Engineer: The target is an XRE family transcriptional regulator: MSKEQFSFNKGWSQVKNGDISECRAKLMAALGINTRMAFLNRLKGEVEPKVSEAKAIEAVFAEYGIKQVWGGV

The starting antibody Fv, numbered sequentially along each chain, is: VH: EVKLEESGGGLVQAGGSMKLSCVASGFTDGPFSDNWVRQSPEKGLEWVAEIFLGKTKSATHYAESVKGRFSISRDDSRSTVYLQMNNLRAEDTGIYYCTRLITFMGITTYYWGQGTSVTVSS VL: DIVLTQSPASLAVSPGQRATISCRPSESLSSSGIAVMNWFQQKPGQPPKLLIYAASKLASGVPARFTGSGSGTDFSLNIHPMEEDDIAMYFCQQSSPNTSTFGGGTKLEIK

The two are predicted to dock like this:
């Protein structure tokens, strides 16, 4: 069961089209992941983030002015 | 214990300028959404401005009633948020609160200072 | 700008009874998908205090007799059972990525 509370799709849906590639790269670097499937699993909340990972994800979205990060769409 | 403390209010003539300060103490990590909210008997609570800082970029937003006249800024080295108010009008009179919003994994905490009074005389 | 219409402007409720306060945005908060509704309590001489965020989530330290509900253009704050400590002004607030607005407030008194 996918956990909506671990999904950052709410933040992702707010990323402007011109920023998508940069934002994805920063999120993947912050999580230490290298594949599209790993990114999608994290995005959907299939993996419970560590506190350090959650803070890093929130810090990435803050660069784009995005305050509401967690939850599905 | 976390605290927001506003200062810099007072009496000012219409057309004048004033700079408000808000010192934030006891907070650990951001990111923070820092805001100014004012209150008057006529208008009730009115959001004024926001500053939300990432590591390399900031986002600022303003109420239409203050755009072009007010400027919000933050100095992290002094843990202080500022509101520069120019070309003040009578309708800017009120109590100005500094607020700090923190959201972590969907849980929101909202901090308010005690406010500083601004009176704009004509 | 999203205008929030609160009703009633004033409400008197007997202790133990239910108080209900309405907040109606001028446009649906669901259309952006990101805008949220918050509720605040303000007692004389104090700054506002968050009661409910994201329409229905209870803020830390707030008693469970406060409940928020609603979506779109119709939101409410419910207080049950009403207690003397609940005498205050109540404000709704919508928060979106670029802007925020408050309702006009509701004064809650003991009947």
């Amino acid at each position: 069961m996918s956990k909506e509370q671990f999904s950052f799709n709410k933040g992702w849906s707010q990323v402007k089209n011109g920023d998508i590639s940069e934002c994805r790269a920063k999120l993947m670097a912050a999580l230490g992941i290298n594949t599209r499937m790993a990114f999608l699993n994290r995005l959907k909340g299939e993996v419970e983030p560590k506190v350090s990972e959650a803070k890093a994800i929130e810090a990435v979205f803050a660069e784009y002015g995005i305050k509401q990060v967690w939850g599905g769409v | 214990e976390v605290k927001l403390e506003e200062s810099g209010g007072g009496l000012v003539q219409a057309g004048g300028s004033m700079k408000l300060s808000c010192v934030a103490s006891g907070f650990t990590d951001g990111p923070f959404s820092d805001n100014w909210v004012r209150q008057s008997p006529e208008k009730g609570l009115e959001w004024v401005a926001e500053i939300f800082l990432g590591k390399t970029k900031s986002a600022t937003h303003y109420a239409e009633s203050v755009k072009g006249r007010f400027s919000i800024s933050r100095d992290d080295s002094r843990s202080t948020v500022y509101l520069q108010m120019n070309n003040l009008r009578a309708e800017d009179t009120g109590i100005y609160y500094c607020t700090r919003l923190i959201t972590f994994m969907g849980i929101t905490t909202y901090y308010w200072g005690q406010g500083t009074s601004v009176t704009v005389s004509s | 700008d999203i205008v929030l219409t609160q009703s009633p402007a004033s409400l008197a409720v007997s202790p133990g009874q239910r108080a209900t306060i309405s907040c109606r945005p001028s446009e649906s908060l669901s259309s952006s998908g990101i805008a949220v509704m918050n509720w605040f309590q303000q007692k004389p001489g104090q700054p506002p205090k968050l009661l409910i965020y994201a329409a229905s989530k209870l803020a830390s330290g707030v008693p469970a007799r406060f409940t928020g509900s609603g979506s779109g253009t119709d939101f409410s704050l419910n207080i049950h059972p009403m207690e003397e400590d609940d005498i205050a002004m109540y404000f709704c607030q919508q928060s979106s990525p670029n802007t925020s607005t408050f309702g006009g407030g509701t004064k809650l008194e003991i009947k």

Analyst: Every structure and binding outcome here is predicted, and none is measured.

Engineer: Compare the heavy S33K mutant with the starting design: which binds more tightly?

Analyst: The starting design, by a large predicted margin. Heavy Ser33, in CDR-H1, only grazes target Lys67, and with lysine there no reliable pose emerges. A longer, positive side chain may be repelled by the target's lysine.

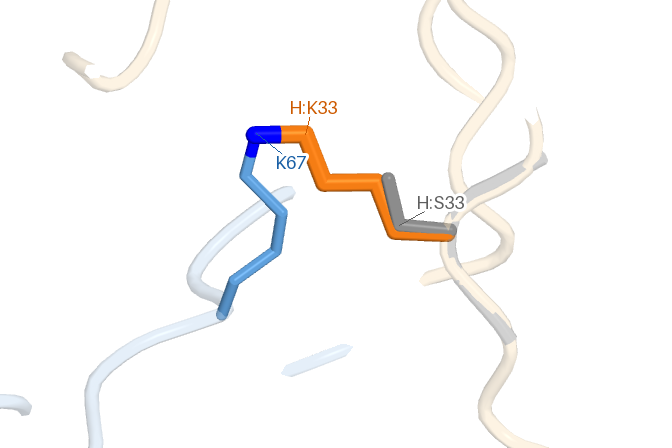
Heavy S33K is overlaid on the earlier pose near target Lys67, with the old side chain gray, the new orange and the target blue. The close-ups each come from a single predicted structure, whose polar contacts are dashed; the description keeps to bonds found in a majority of the models.

Engineer: How should heavy S33W, T56H and M105W together rank against the start?

Analyst: Below it in predicted binding. Heavy Trp33 packs against target Ala62 and Lys67. Heavy His56 reaches target Lys26 but drops one hydrogen bond to Glu63. Heavy Trp105 adds target Phe6 to the methionine's partners, Pro49, Ala54 and Trp70. Meanwhile, heavy Glu50 loses its packing on target Lys67. The bulk may disturb neighbors, though no swap is isolated.

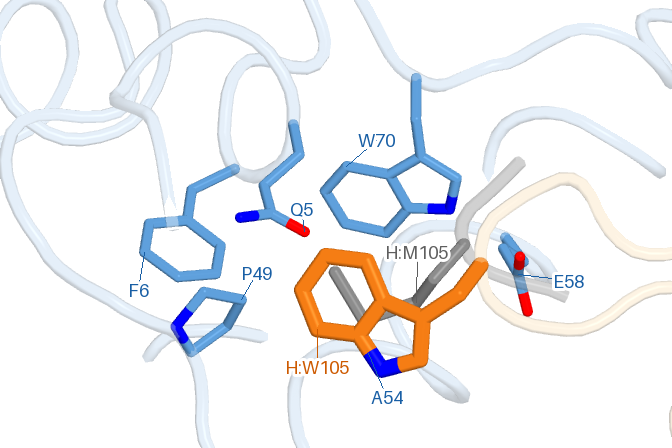
Heavy M105W is shown with target Phe6, Pro49, Ala54, Glu58 and Trp70.

Engineer: Where does the mutant with heavy F52G and K57R plus light P97S stand?

Analyst: Far behind the start, as modelled, with no dependable pose. Heavy Phe52 normally covers target Ala62, Gly65, Ile66 and Lys67, and glycine removes that surface. This is a plausible cause, but heavy Lys57 also contacts target Glu63, and light Pro97 brushes target Lys67.

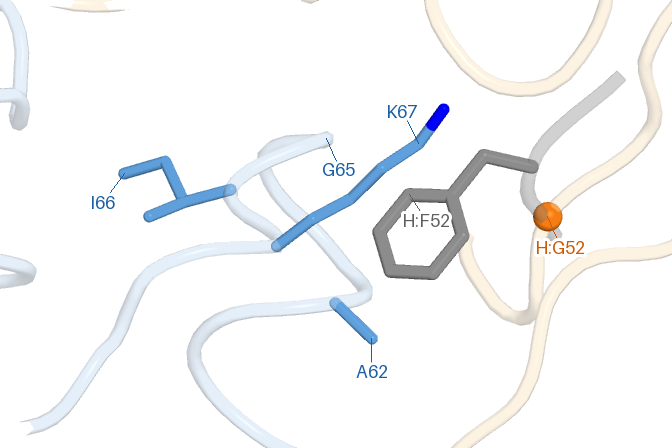
Heavy F52G is shown with target Ala62, Gly65, Ile66 and Lys67.

Engineer: Which binds more tightly, the start or a mutant with heavy D29F, F52H and G54F?

Analyst: The start is predicted to, by far. The mutant cannot be placed confidently. It gives up heavy Asp29's salt bridge to target Lys55, makes the ring at heavy 52 more polar, and adds bulk beside target Ala62 and Glu63. Any of these could hurt.

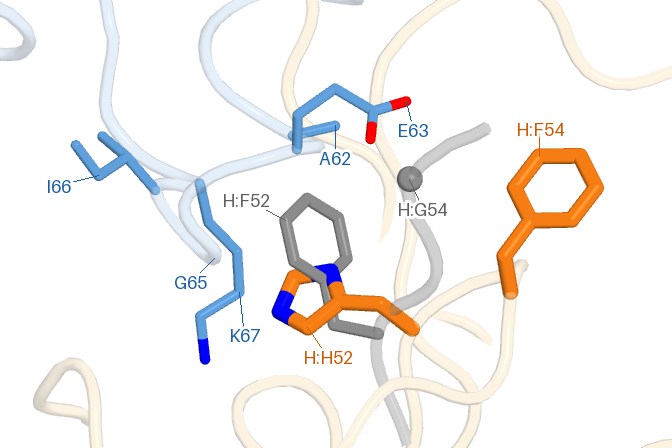
Heavy F52H and G54F are overlaid on the earlier pose near target Ala62, Glu63 and Lys67.

Engineer: How do heavy T103H and F104K with light S32D rank?

Analyst: Far below the start in the predictions, without a convincing pose. Heavy Phe104, in CDR-H3, lies against target Ala54, Lys55 and Glu58, and lysine probably replaces that flat, nonpolar surface poorly. Heavy Thr103 only skims target Glu58 and light Ser32 has no lasting contact, though their swaps may contribute.

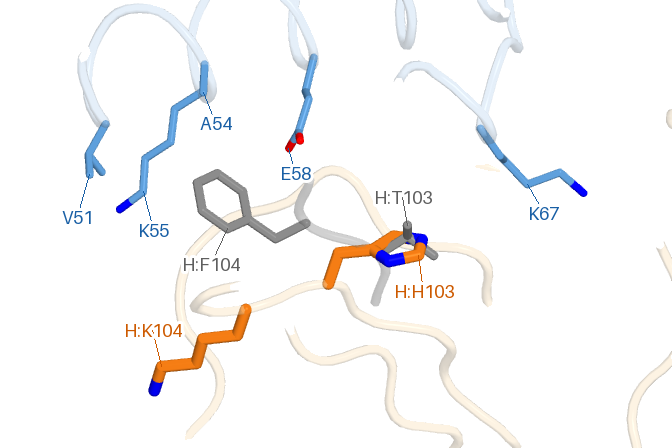
Heavy T103H and F104K are overlaid on the earlier pose near target Ala54, Lys55 and Glu58.

Engineer: Where does heavy G54A with light I34V and P97Y stand?

Analyst: Behind the start in expected binding. Heavy Ala54 packs against target Ala62 and Glu63, but heavy Lys55 and Thr56 lose their backbone hydrogen bonds to that glutamate, perhaps because the methyl nudges the loop. Light Val34 keeps target Gln14 but loses the backbone bond to Gln68, while light Tyr97 gains one to target Lys67.

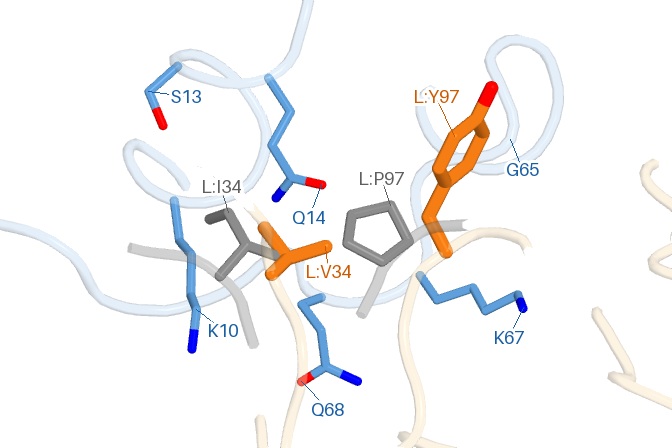
Light I34V and P97Y are shown with target Gln14, Gly65, Lys67 and Gln68.

Engineer: Compare the heavy E50Q, F52P and G54T mutant with the start: which binds more tightly?

Analyst: The predictions strongly favor the start and give the mutant no trustworthy pose. Glutamine removes the charge behind heavy Glu50's salt bridge to target Lys67, proline replaces an aromatic contact, and threonine may crowd heavy position 54. Their effects cannot be separated.

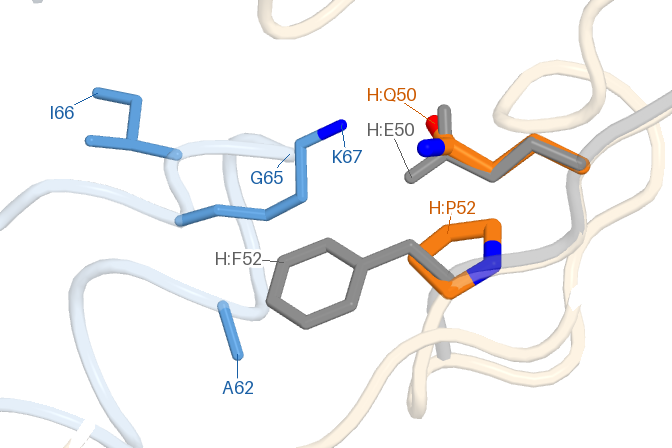
Heavy F52P and E50Q are overlaid on the earlier pose near target Ala62, Gly65, Ile66 and Lys67.

Engineer: How should heavy F52I, K55Y and T103F together be ranked?

Analyst: Above the start in predicted binding, so all three carry forward as the best design so far. The pose shifts. Heavy Tyr55 keeps the lysine's backbone hydrogen bond to target Glu63, adds one to Ala59, and covers Ala30, Ala56, Ala59 and Val60, a nonpolar patch that should suit a ring. Heavy Ile52 retains only target Ala62, while heavy Phe103 now meets target Lys67. The credit belongs to the set.

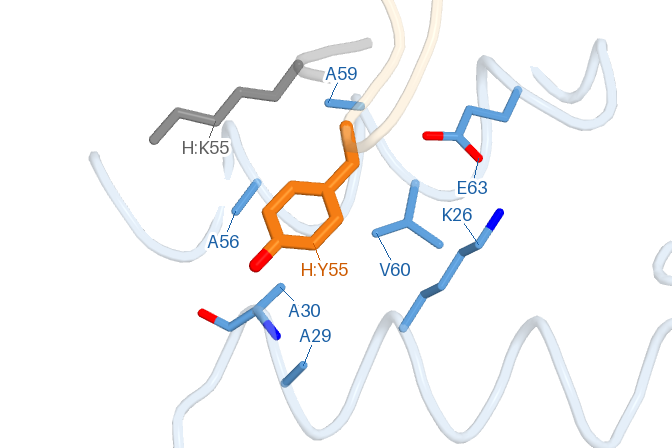
Heavy K55Y is shown near target Ala30, Ala56, Ala59, Val60 and Glu63, with the old binder overlaid on the new pose.

Engineer: Where does heavy G54T alone stand relative to that design?

Analyst: Far behind, as computed, with no reliable pose. Heavy Gly54 hardly touches target Ala59 and Glu63, so its value probably lies in its small size or backbone freedom. That fits the losing mutants with alanine or phenylalanine there.

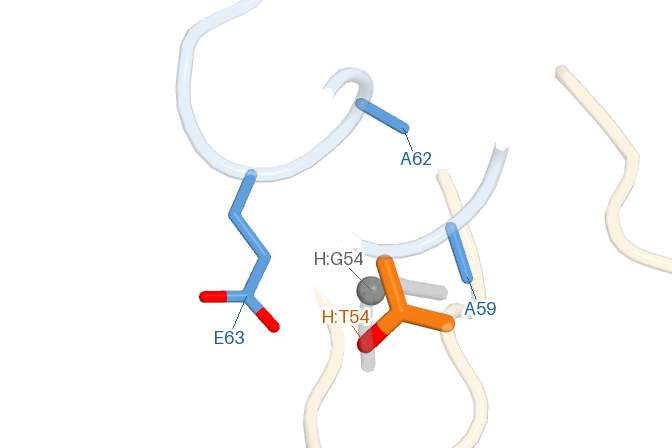
Heavy G54T is shown with target Ala59, Ala62 and Glu63.

Engineer: Which binds more tightly, the best design so far or its heavy D29S, F103S and F104K mutant?

Analyst: The best design so far, by a wide modelled margin. The mutant has no credible placement. Heavy Asp29 only brushes target Lys55 at this stage, so the likelier cost is losing two rings: heavy Phe103 on target Lys67, and heavy Phe104 on target Val51, Ala54 and Lys55.

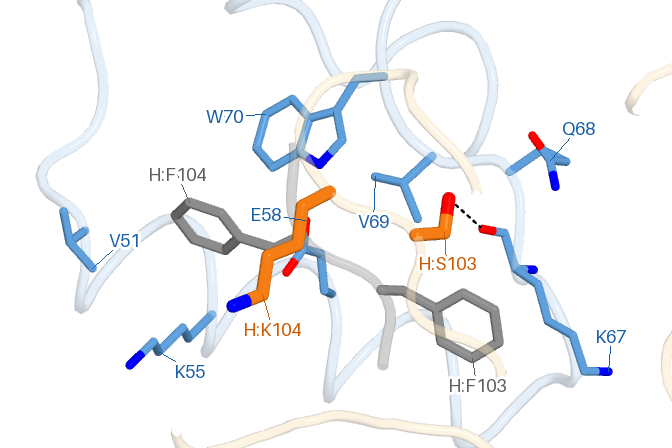
Heavy F104K and F103S are shown with target Val51, Lys55, Glu58 and Lys67.

Engineer: How do heavy G30Y and P31V with light P97S rank?

Analyst: Far below the best design so far in predicted binding. Heavy Tyr30 gains packing on target Lys55, but heavy Val31 loses the proline's hold on target Lys55 and Glu58. Light Ser97 still meets target Gly65, and new contacts form elsewhere with target Ala62 and Lys67. Replacing a glycine-proline pair may reshape CDR-H1, but the contacts alone don't explain so large a drop.

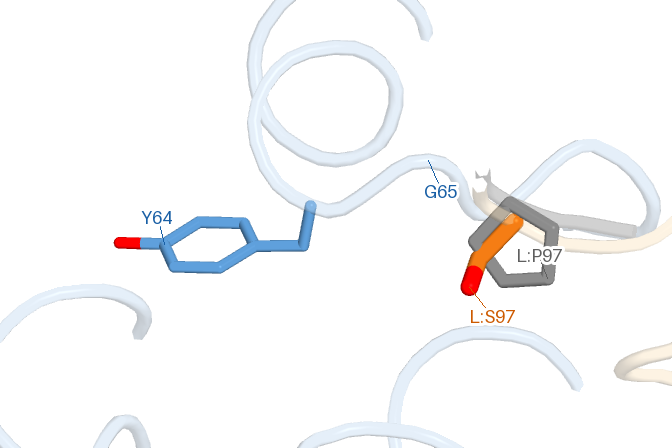
Light P97S is shown with target Tyr64 and Gly65.

Engineer: Where do heavy Y55M and G106Y with light P97Y stand?

Analyst: Far behind the best design so far, by prediction. Heavy Met55 keeps target Ala59 and Val60 but loses Ala30, Ala56 and the backbone bond to Glu63. Heavy Lys57 loses its bond to that glutamate too. Heavy Tyr106 reaches target Gln5 and Trp70, and light Tyr97 adds target Tyr64 and Ile66, apparently without making up for the loosened CDR-H2.

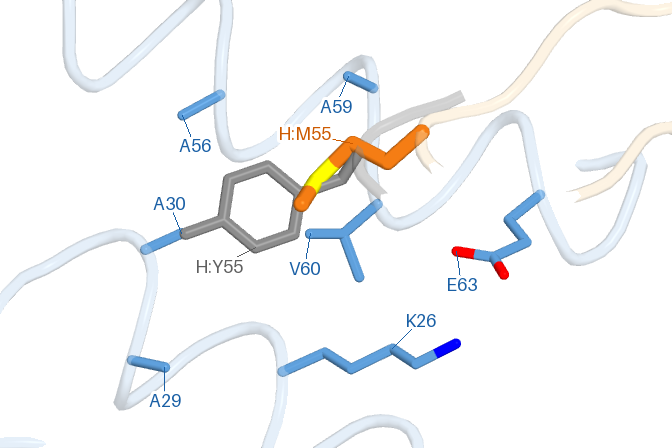
Heavy Y55M is shown with target Ala30, Ala56, Ala59, Val60 and Glu63.

Engineer: Compare light N98E with the best design so far: which binds more tightly?

Analyst: Neither; their predicted binding looks equivalent, and the swap is not kept. Neither asparagine nor glutamate contacts the target steadily from here, so the added charge seems to have no partner.

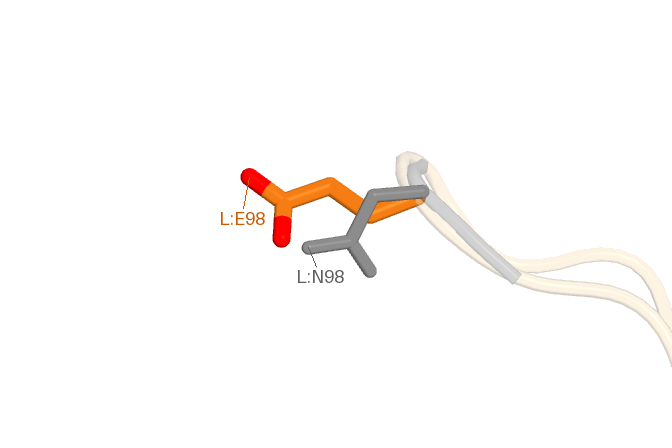
Light N98E is shown with the old binder overlaid on the new pose and no target residue close enough to draw.

Engineer: How should heavy T56N be ranked?

Analyst: Above the best design so far in modelled binding, and it is kept. Like threonine, heavy Asn56 hydrogen-bonds to target Glu63, though it lets go of Lys26. Heavy Glu50 and Ile52 gain packing on target Lys67, and the isoleucine also reaches target Gly65, while heavy Pro31 and Tyr55 shed some contacts. The benefit may come from how the loop settles.

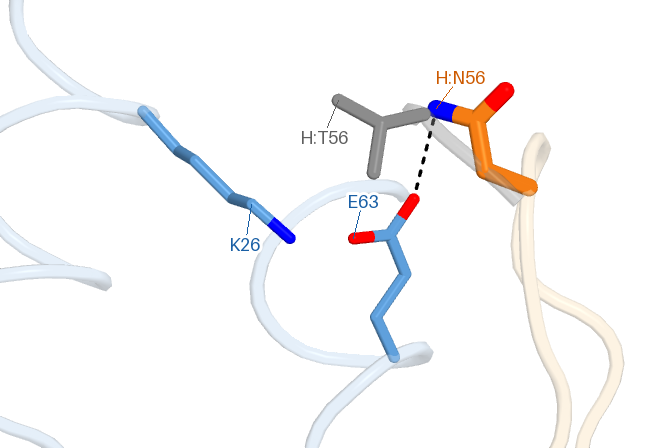
Heavy T56N is shown with target Lys26 and Glu63.

Engineer: Where does light G33S stand against that design?

Analyst: Level with it in expected binding, so glycine stays. Light Gly33 just grazes target Lys10 and serine makes no steady contact, suggesting little is at stake.

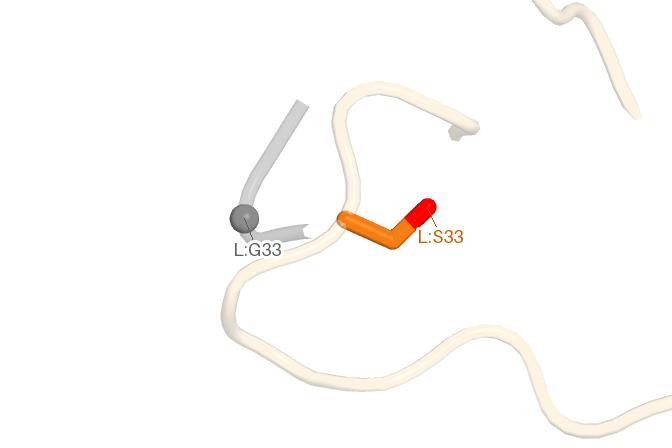
Light G33S is shown with no target residue close enough to draw.

Engineer: Which binds more tightly, heavy L53M or the best design so far?

Analyst: The mutant is predicted to, and it carries forward. Leucine and methionine both merely brush target Ala62, so direct contact doesn't explain it. The effect may be indirect: heavy Asp29 gains a backbone hydrogen bond to target Lys55, heavy Pro31 packs against that same lysine, and heavy Tyr55 recovers target Ala56.

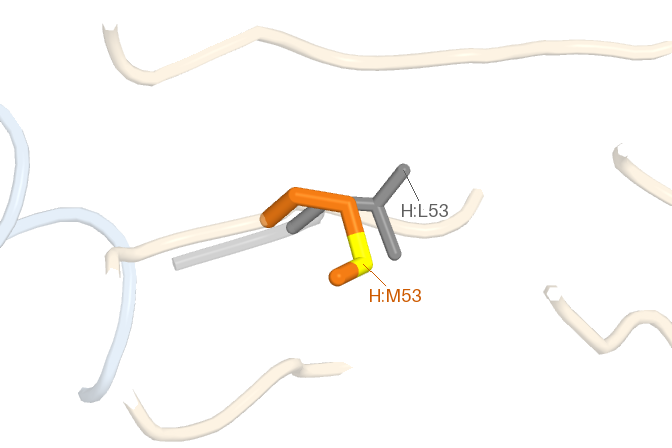
Heavy L53M is shown with no target residue within drawing range.

Engineer: How does heavy F103L with light S95Q and S96A rank?

Analyst: Above the best design so far in computed binding, so all three are kept. Heavy Leu103 preserves the packing on target Lys67, and light Gln95 packs where serine hardly reached. Light Ala96 remains marginal. Heavy Leu101 also closes on that lysine, and light Pro97 gains a backbone hydrogen bond to it. Together the swaps seem to enclose its long side chain better.

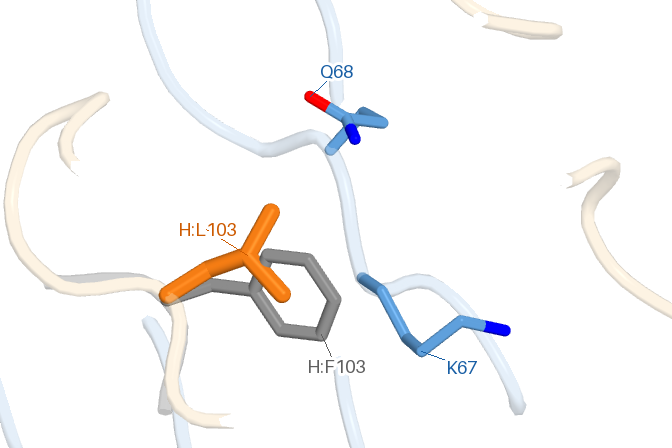
Heavy F103L is shown with target Lys67 and Gln68.

Engineer: Where does the heavy D29F, L101F and L103H mutant stand?

Analyst: Far behind that design in the predictions, with no dependable pose. Both leucines rest against target Lys67, where rigid rings together may fit poorly. Replacing heavy Asp29 could also disturb its bond to target Lys55.

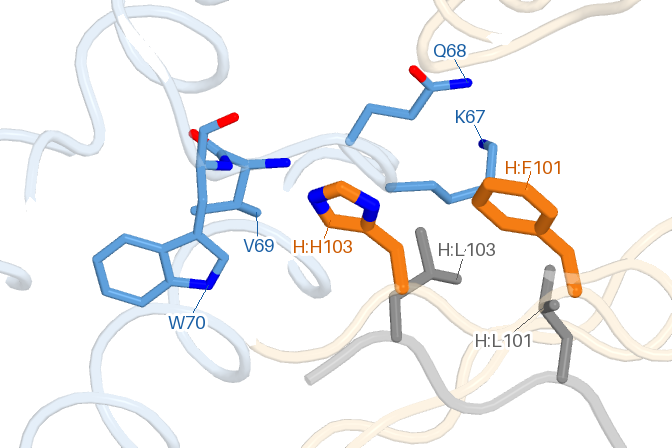
Heavy L103H and L101F are shown with target Lys67, Gln68, Val69 and Trp70.

Engineer: Which design is best overall?

Analyst: The one carrying heavy F52I, L53M, K55Y, T56N and T103L with light S95Q and S96A. It has a confidently modelled interface and is predicted to bind far better than the start: VH: EVKLEESGGGLVQAGGSMKLSCVASGFTDGPFSDNWVRQSPEKGLEWVAEIIMGYNKSATHYAESVKGRFSISRDDSRSTVYLQMNNLRAEDTGIYYCTRLILFMGITTYYWGQGTSVTVSS VL: DIVLTQSPASLAVSPGQRATISCRPSESLSSSGIAVMNWFQQKPGQPPKLLIYAASKLASGVPARFTGSGSGTDFSLNIHPMEEDDIAMYFCQQQAPNTSTFGGGTKLEIK

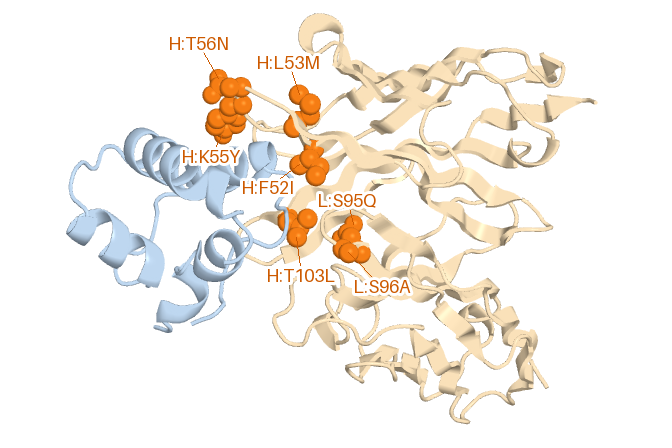
The final complex shows the target in pale blue, the binder in pale orange and the changed side chains as orange spheres.

Engineer: What does this target want from a binder?

Analyst: The predictions favor surrounding target Lys67, with an acid at heavy 50 for its charge, aliphatic side chains at heavy 52, 101 and 103, and light Gln95 and Pro97 alongside. On the target helix, they favor heavy Tyr55 over target Ala56 and Ala59, and heavy Asn56 hydrogen-bonding to target Glu63. Heavy Met53 appears to help indirectly. Only Asn56 and Met53 on the heavy chain show gains as single swaps.

The favored design also keeps nonpolar packing from heavy Pro31 and Phe104 around target Lys55, and from heavy Met105 among target Phe6, Pro49, Ala54 and Trp70.

The predictions argue against lysine at heavy 33 and against replacing heavy Gly54. From combined swaps, they also disfavor lysine at heavy 104 and glycine, proline or histidine at heavy 52. Extra bulk deserves caution, since several mutants gain contacts, lose others nearby and rank lower.